The binder covers a largely helical surface of the target, a SnoaL-like domain-containing protein from Clonostachys, together with neighbouring loops and part of a strand. It is a minibinder of 81 residues that meets this surface with its first helix and its sheet.

Target sequence: MSGLRDQLLQTANDVIARVNSITSAEVWKIGRTADATHTIFPSSLGIPPSMDNDTLGKILFDVVEKTPNWAVRQMDGATPIIDVEQRLIVLRLFASGDTEFGPFNMQYILNLKTTDDGKLVKESWEFLDSHQSLKTSGRA

Starting binder sequence: SVEMEPRINRILRRLAKEFAEKYGVILIFNAEEKEPDVYRVYVIFNGEGHSFYVEASDDDTDEEIAEKLDAELEEIVRANQ

Predicted structure:
């Protein structure tokens, strides 16, 4: 296993820790390049693509603040999928918590592209469970 | 239990907010069950990773768990300023 693979695994674990640690909008920006982008799929949700760090940080903080018992973990038996040559990390995640519209239980896939040294995320995108997303936001 | 990881992470998030207010620091964390009632807590502080283990069962109160976590977080911050 290469040292770059070890760095990518560390970056993956740091991202998981970060999504559990959203105590301010600034936390999400840690470990990302200043111009990093994030896109939420499926596109049918109507969320604008290619959000910057400030926009996503505010959205995540708002979601976490409104979601008692917010937590994210890897799906049972999952470990990060890593393509070293592409600097790509694929996380199979499960998010949970309580919302005003009922319990929140969402499986999703979070994809990360890193800088060449594997240390910083420069692009990320996720595929959500659209049913859970719409149900828990009251947008049925 | 399966509910303990989210419970520990909720308590850690509260403590991290308190540490930000009291000490001006950012703590990043994640708890993971390693054995029954034994959780590994990973912490990033000042760009460096740290970990510790905490015993927590369903019989513990949030205050008892928070006290154990706070002691470990205080040590990490104190030792790595």
């Amino acid at each position: 296993m290469s040292g770059l693979r070890d760095q990518l695994l560390q970056t993956a674990n740091d991202v998981i820790a970060r999504v559990n640690s959203i105590t301010s909008a600034e936390v999400w920006k840690i470990g990302r390049t200043a111009d990093a982008t994030h896109t939420i799929f499926p596109s049918s949700l109507g969320i604008p693509p290619s959000m910057d760090n400030d926009t996503l940080g505010k959205i995540l903080f708002d979601v976490v603040e409104k979601t008692p018992n917010w937590a994210v973990r890897q799906m049972d038996g999952a470990t990060p999928i890593i393509d070293v040559e592409q600097r790509l990390i694929v996380l199979r995640l499960f998010a949970s918590g309580d919302t005003e519209f009922g319990p929140f239980n969402m499986q999703y896939i979070l994809n990360l592209k890193t800088t060449d040294d594997g240390k910083l995320v420069k692009e990320s995108w996720e595929f959500l469970d659209s049913h859970q997303s719409l149900k828990t936001s009251g947008r049925a | 239990s399966v509910e303990m990881e989210p419970r520990i992470n909720r308590i850690l998030r509260r403590l991290a907010k308190e540490f930000a207010e009291k000490y001006g620091v950012i703590l990043i964390f994640n708890a993971e069950e390693k054995e029954p009632d034994v959780y590994r807590v990973y912490v990033i502080f000042n760009g460096e990773g740290h970990s510790f283990y905490v015993e927590a069962s369903d019989d513990d109160t949030d205050e008892e768990i928070a006290e154990k976590l706070d002691a470990e977080l205080e040590e990490i911050v104190r030792a790595n300023q």

All structures and binding effects described here are computed rather than measured. Each trial mutates the working design, the best binder so far, and is compared with it.

## Trial 1: I28L and F29I

With I28L and F29I, the working design is predicted to bind far better than the variant. In the binder's first strand, Ile28 rests against the target's Ala17, Arg18, Ser21 and Ile30, while Phe29 touches the target's Asn20 and Ser21 and makes a backbone hydrogen bond to the latter. The variant cannot be placed reliably. Both replacements are hydrophobic, which suggests that shape matters here, although their effects cannot be separated.

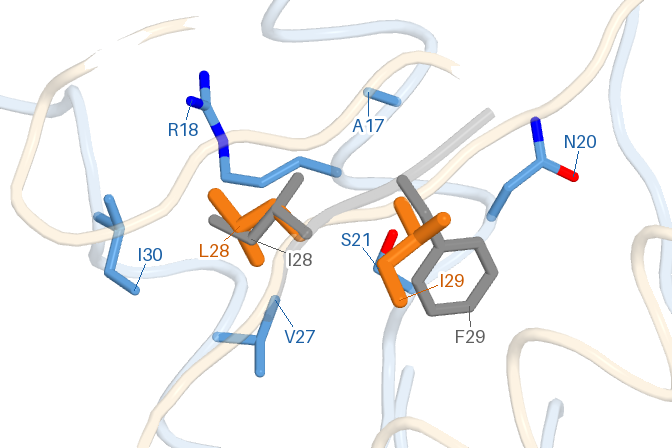
I28L and F29I, overlaid on the earlier pose near target Ala17, Ser21 and Ile30, with old side chains gray, new ones orange and target residues blue. Each close-up shows one of several predicted models, with close polar atoms joined by dashes; the text goes by what most predictions agree on, which may be fewer bonds.

## Trial 2: N30Y

For N30Y, the prediction is that binding deteriorates. The binder's Asn30, on the same strand, touches the target's Ala17 and hydrogen-bonds to its Asn20. Tyrosine reaches target Ile16 as well as Ala17 but loses the hydrogen bond, so a small polar side chain seems the better fit.

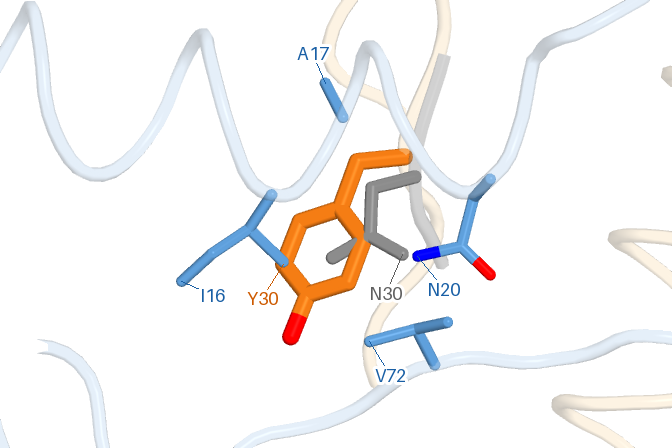
N30Y beside target Ile16, Ala17 and Asn20.

## Trial 3: R10N, R13V and F29L

According to the structural model, R10N, R13V and F29L greatly decrease binding. From the binder's first helix, Arg10 hydrogen-bonds to target Asn69, and Arg13 to the backbone of target Asn20 and Trp70. Asparagine has less reach, valine has no side-chain donor, and leucine removes the ring at binder position 29. Any of these could explain why no dependable complex emerges.

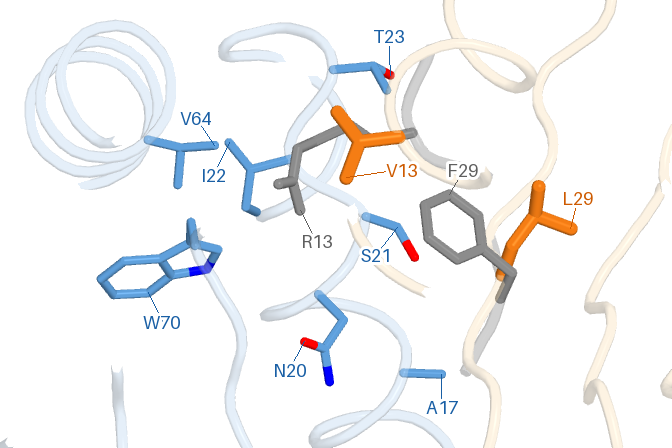
R13V and F29L, overlaid on the earlier pose near target Asn20, Ser21 and Trp70.

## Trial 4: P6R, L27P and I28L

The combination P6R, L27P and I28L registers a steep fall in predicted affinity. The binder's Pro6 lies against target Ala71, and its Leu27 only grazes target Ser21. The new arrangement is uncertain. Proline lacks a backbone NH and may distort the strand next to binder Ile28, but the other mutations could also contribute.

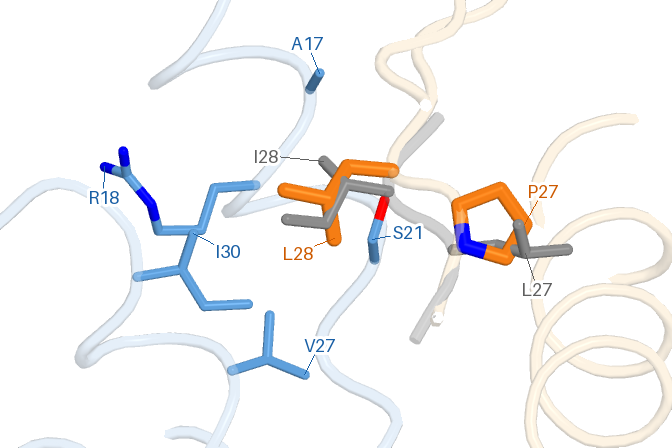
I28L and L27P near target Ala17, Arg18, Ser21 and Ile30.

## Trial 5: N9L and F29L

Adopting N9L and F29L is expected to leave the working design much the better binder. The binder's Asn9, in the first helix, brushes target Asn20, which binder Phe29 also touches. The variant has no reliable placement, and this pair alone cannot show which leucine is responsible.

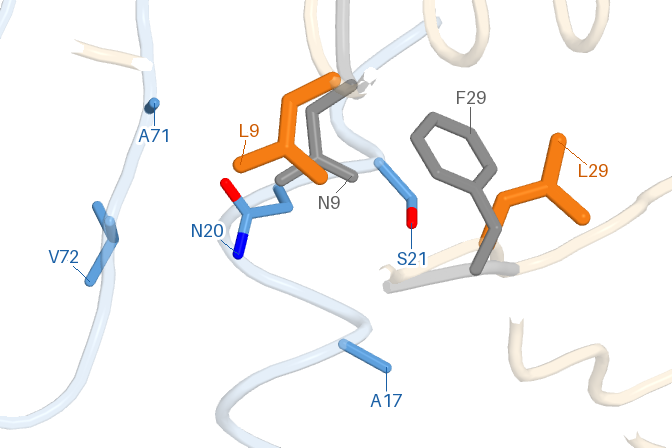
F29L and N9L, overlaid on the earlier pose near target Asn20, Ser21 and Ala71.

## Trial 6: F29N, N30L and I44Y

The computed result for F29N, N30L and I44Y is that binding deteriorates sharply. These mutations exchange polar and nonpolar character at adjacent strand positions and enlarge the binder's Ile44, which meets target Asp14 from the second strand. No convincing complex forms, as with every variant so far that replaces binder Phe29.

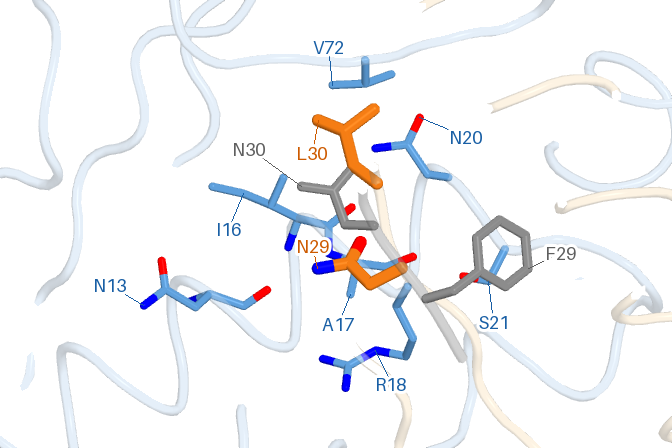
F29N and N30L, overlaid on the earlier pose near target Ala17, Asn20 and Ser21.

## Trial 7: P6V and K17R

In the structural model, P6V and K17R increase binding. The binder's Val6 keeps the contact with target Ala71, and its Arg17, like the lysine, touches target Thr23 and forms a salt bridge with target Glu65. Binder Asn9 and the Phe29 backbone gain hydrogen bonds to target Asn20, while Phe29 stops packing there and binder Ile28 leaves target Ser21. Valine restores a backbone NH to the helix, which might allow this adjustment, but neither mutation is isolated. Both enter the working design.

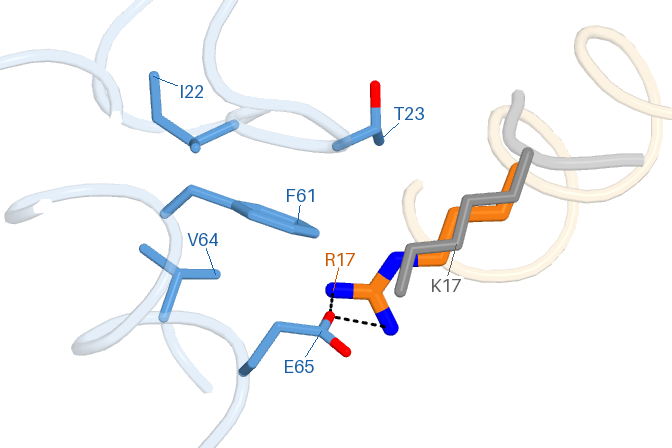
K17R beside target Thr23, Val64 and Glu65.

## Trial 8: A79E

Predicted affinity stays about level with A79E. This position in the binder's second helix has no lasting contact with the target as either alanine or glutamate, and the mutation is not retained.

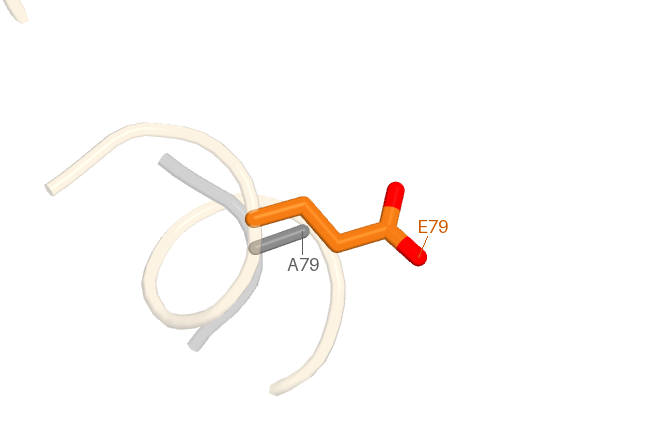
A79E, with no target residue near enough to be drawn.

## Trial 9: R17K, R40S and S51T

With R17K, R40S and S51T, the variant is predicted to outperform the working design. The binder's restored Lys17 retains the contacts with target Thr23 and Glu65, so either basic residue serves. Binder positions 40 and 51, in the second and third strands, make no persistent target contact before or after. The contacts do not explain the gain, and all three mutations are carried forward.

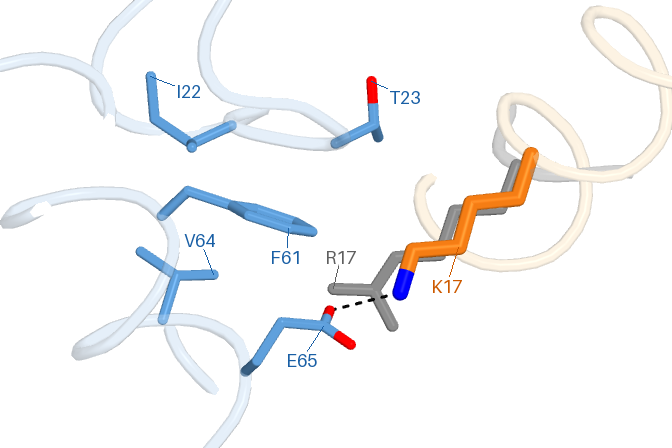
R17K beside target Thr23, Val64 and Glu65.

## Trial 10: E5Q and I28E

For E5Q and I28E, modelled binding deteriorates markedly. Binder position 5 only skims target Arg73 with either residue. The binder's Glu28 forms a salt bridge with target Arg18 and still touches target Ile30, but gives up isoleucine's contacts with target Ala17 and Val27. Binder Tyr42 also loses its hydrogen bond to target Gln10. An ion pair probably cannot compensate for placing a charge in this largely nonpolar patch.

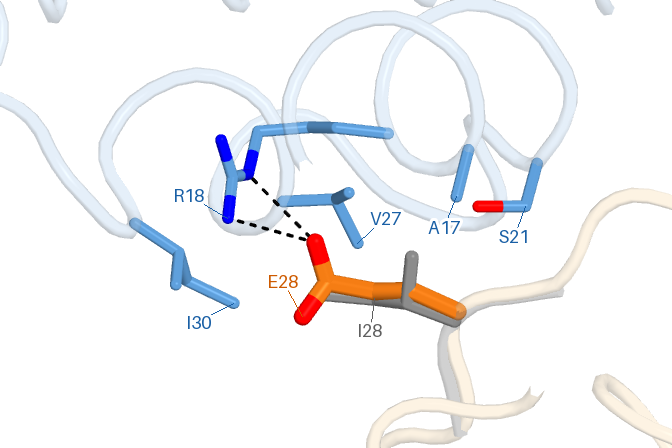
I28E among target Ala17, Arg18, Val27 and Ile30.

## Trial 11: E5P, K17H and F29I

According to the model, E5P, K17H and F29I strongly decrease binding. Proline may disturb the binder's first helix, and histidine, short and mostly neutral, is a poor substitute for lysine opposite target Glu65. Isoleucine again removes the binder's ring beside target Ser21. The complex is too uncertain to distinguish these explanations.

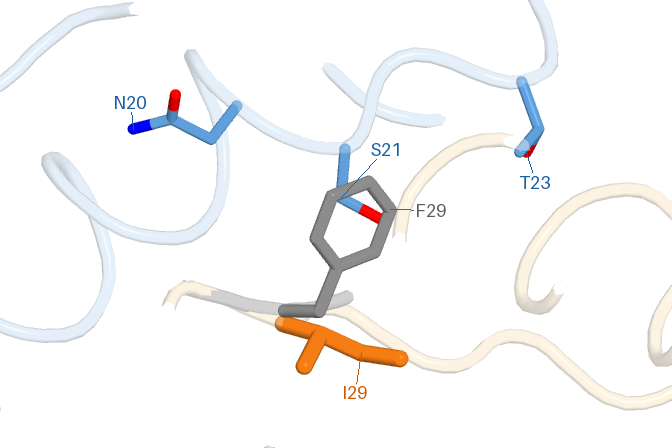
F29I near target Asn20, Ser21 and Thr23.

## Trial 12: V2H

V2H leaves predicted affinity essentially flat. At the start of the binder's first helix, histidine lies against target Arg73, which valine only grazed, while binder Val6 loses contact with target Ala71. These changes may offset one another, and valine is kept.

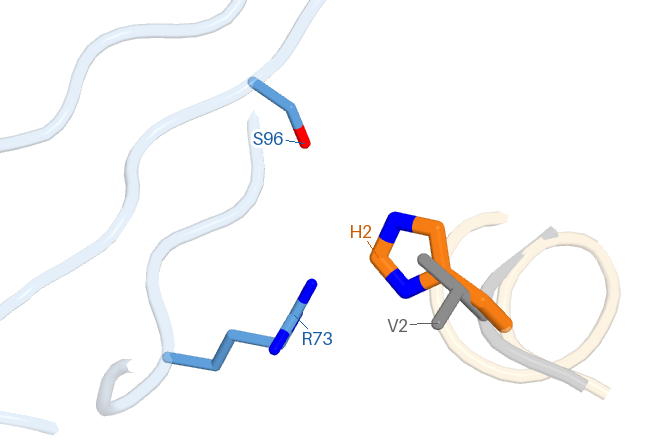
V2H near target Arg73 and Ser96.

## Trial 13: E5V and R10F

If E5V and R10F are introduced, the working design is expected to remain the better binder. The binder's Val5 loses the marginal contact with target Arg73, and its Phe10 touches target Asn69 but cannot reproduce arginine's hydrogen bond. That loss is a plausible cause, despite a new backbone bond from binder Phe29 to target Ser21.

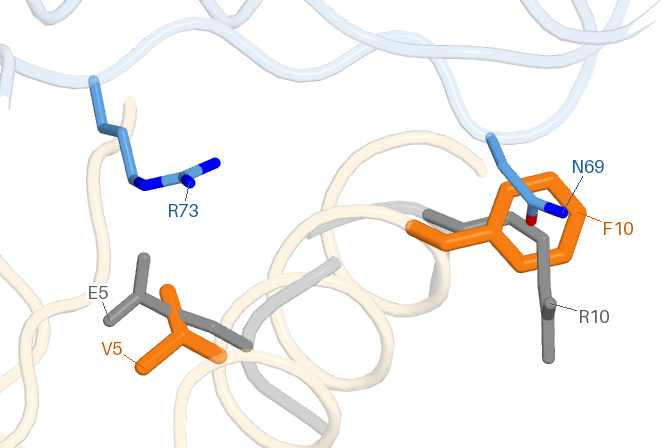
R10F and E5V near target Asn69 and Arg73.

## Trial 14: E5Y, V6A and N9D

The prediction for E5Y, V6A and N9D is that binding deteriorates substantially. The binder's Tyr5 now touches and hydrogen-bonds to target Arg73, its Asp9 preserves the bond to target Asn20, and its Phe29 backbone bonds to target Ser21. However, binder Ala6 no longer reaches target Ala71. The lost packing or the new charge at position 9 may outweigh these gains.

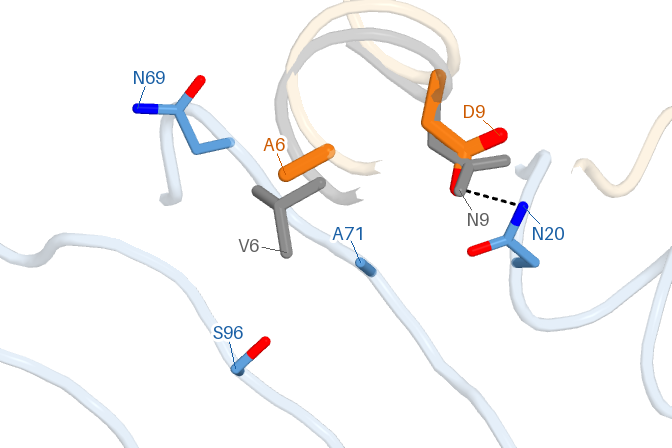
N9D and V6A near target Asn20, Asn69 and Ala71.

## Trial 15: E5L, R13K and N30F

The structural model indicates that E5L, R13K and N30F greatly decrease binding. Binder Leu5 remains peripheral to target Arg73. Binder Lys13 keeps the bond to the target's Trp70 backbone but loses arginine's packing there and its bond to the target's Asn20 backbone. Binder Phe30 spreads from target Ala17 across Asn13, Ile16 and Asn20.

Elsewhere, the binder's strand gains contact with target Ser21 and its Asn9 bonds to the target's Trp70 backbone, but binder Val6, Arg10 and Lys17 lose their respective contacts with target Ala71, Asn69 and Thr23. The bulky ring, the loss of arginine's branched donor group, or both may unseat the helix.

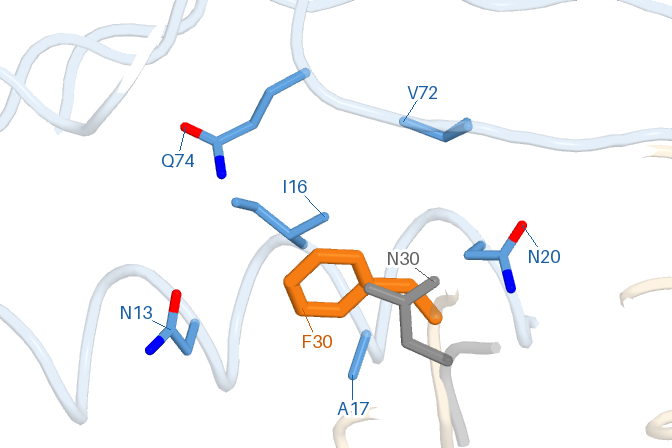
N30F beside target Asn13, Ile16, Ala17 and Asn20.

## Trial 16: F29G

F29G produces a large drop in computed affinity, with no reliable placement. Binder Phe29 had bonded to target Asn20 through its backbone and rested against target Ser21. Glycine keeps the backbone groups, so this isolated mutation suggests that the side chain holds the strand in position. The earlier variants with leucine, isoleucine or asparagine here are consistent with that reading.

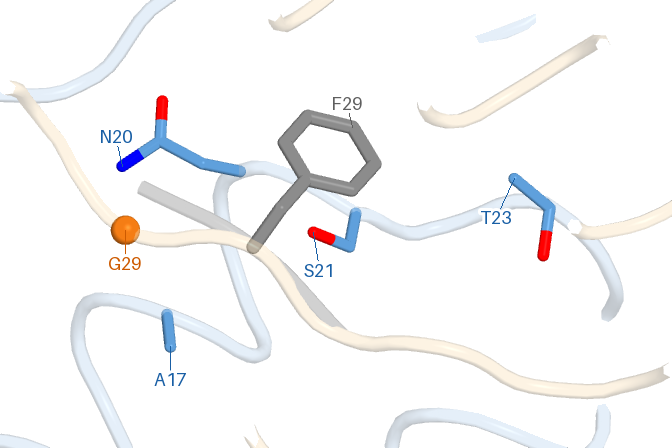
F29G near target Asn20, Ser21 and Thr23.

## Trial 17: N9L

With N9L, the variant is predicted to outperform the working design by a wide margin. The binder's Leu9 lies against target Asn20 instead of hydrogen-bonding to it. Binder Arg13 gains contact with target Thr23, binder Ile28 returns to target Ser21, and the binder's Phe29 backbone bond moves from target Asn20 to Ser21. Leucine favors helices and may seat this one more snugly. The mutation is retained, and its effect alone points to F29L as the likely liability in trial 5.

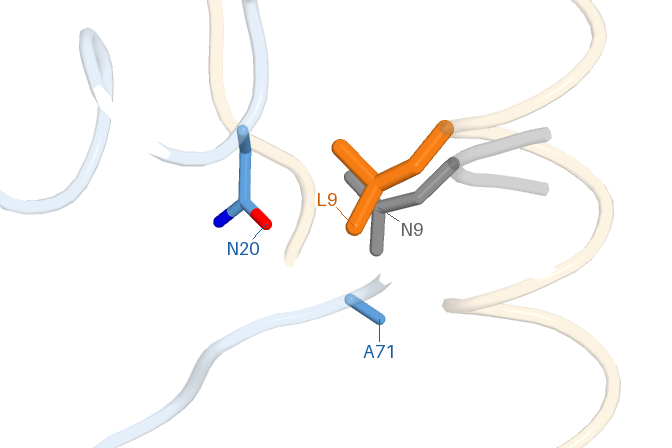
N9L beside target Asn20 and Ala71.

## Requirements of the target surface

The best design overall carries P6V, N9L, R40S and S51T, with position 17 back at lysine. Its modelled interface is confident, and it is predicted to bind far better than the starting design.

Final binder sequence: SVEMEVRILRILRRLAKEFAEKYGVILIFNAEEKEPDVYSVYVIFNGEGHTFYVEASDDDTDEEIAEKLDAELEEIVRANQ

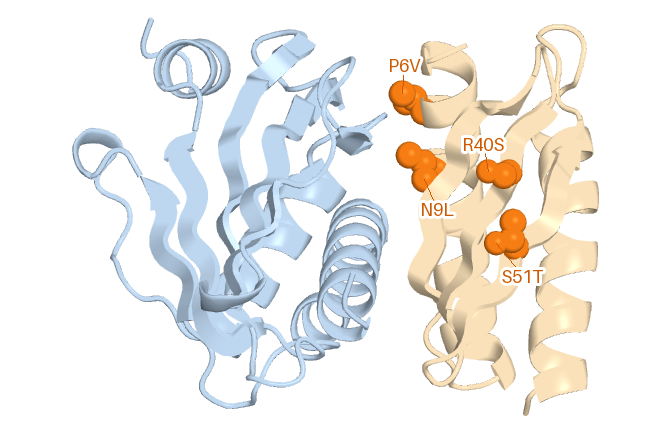
The final complex, with the target pale blue, the binder pale orange and side chains that differ from the start as orange spheres.

On the binder's first strand, the predictions favor Ile28 against the target's Ala17, Val27 and Ile30, aromatic Phe29 beside target Ser21, and small, polar Asn30 near target Asn20. Binder Ile26, Tyr42 and Ile44 extend this surface to target Ile30, Gln10 and Asp14, although none is tested alone.

On the binder's helix, they favor leucine at position 9 against target Asn20 and, less certainly, valine at position 6 against target Ala71. The polar contacts appear to need long basic side chains: binder Arg10 for target Asn69, Arg13 for the target's Asn20 and Trp70 backbone, and lysine or arginine at binder position 17 for target Glu65.

The predictions argue against replacing binder Phe29 or placing a large ring at position 30. Combined mutations also caution against a charge at position 28, proline in the first strand and removal of the helix's arginines. Added contact with target Arg73 brings no predicted advantage in the variants tried.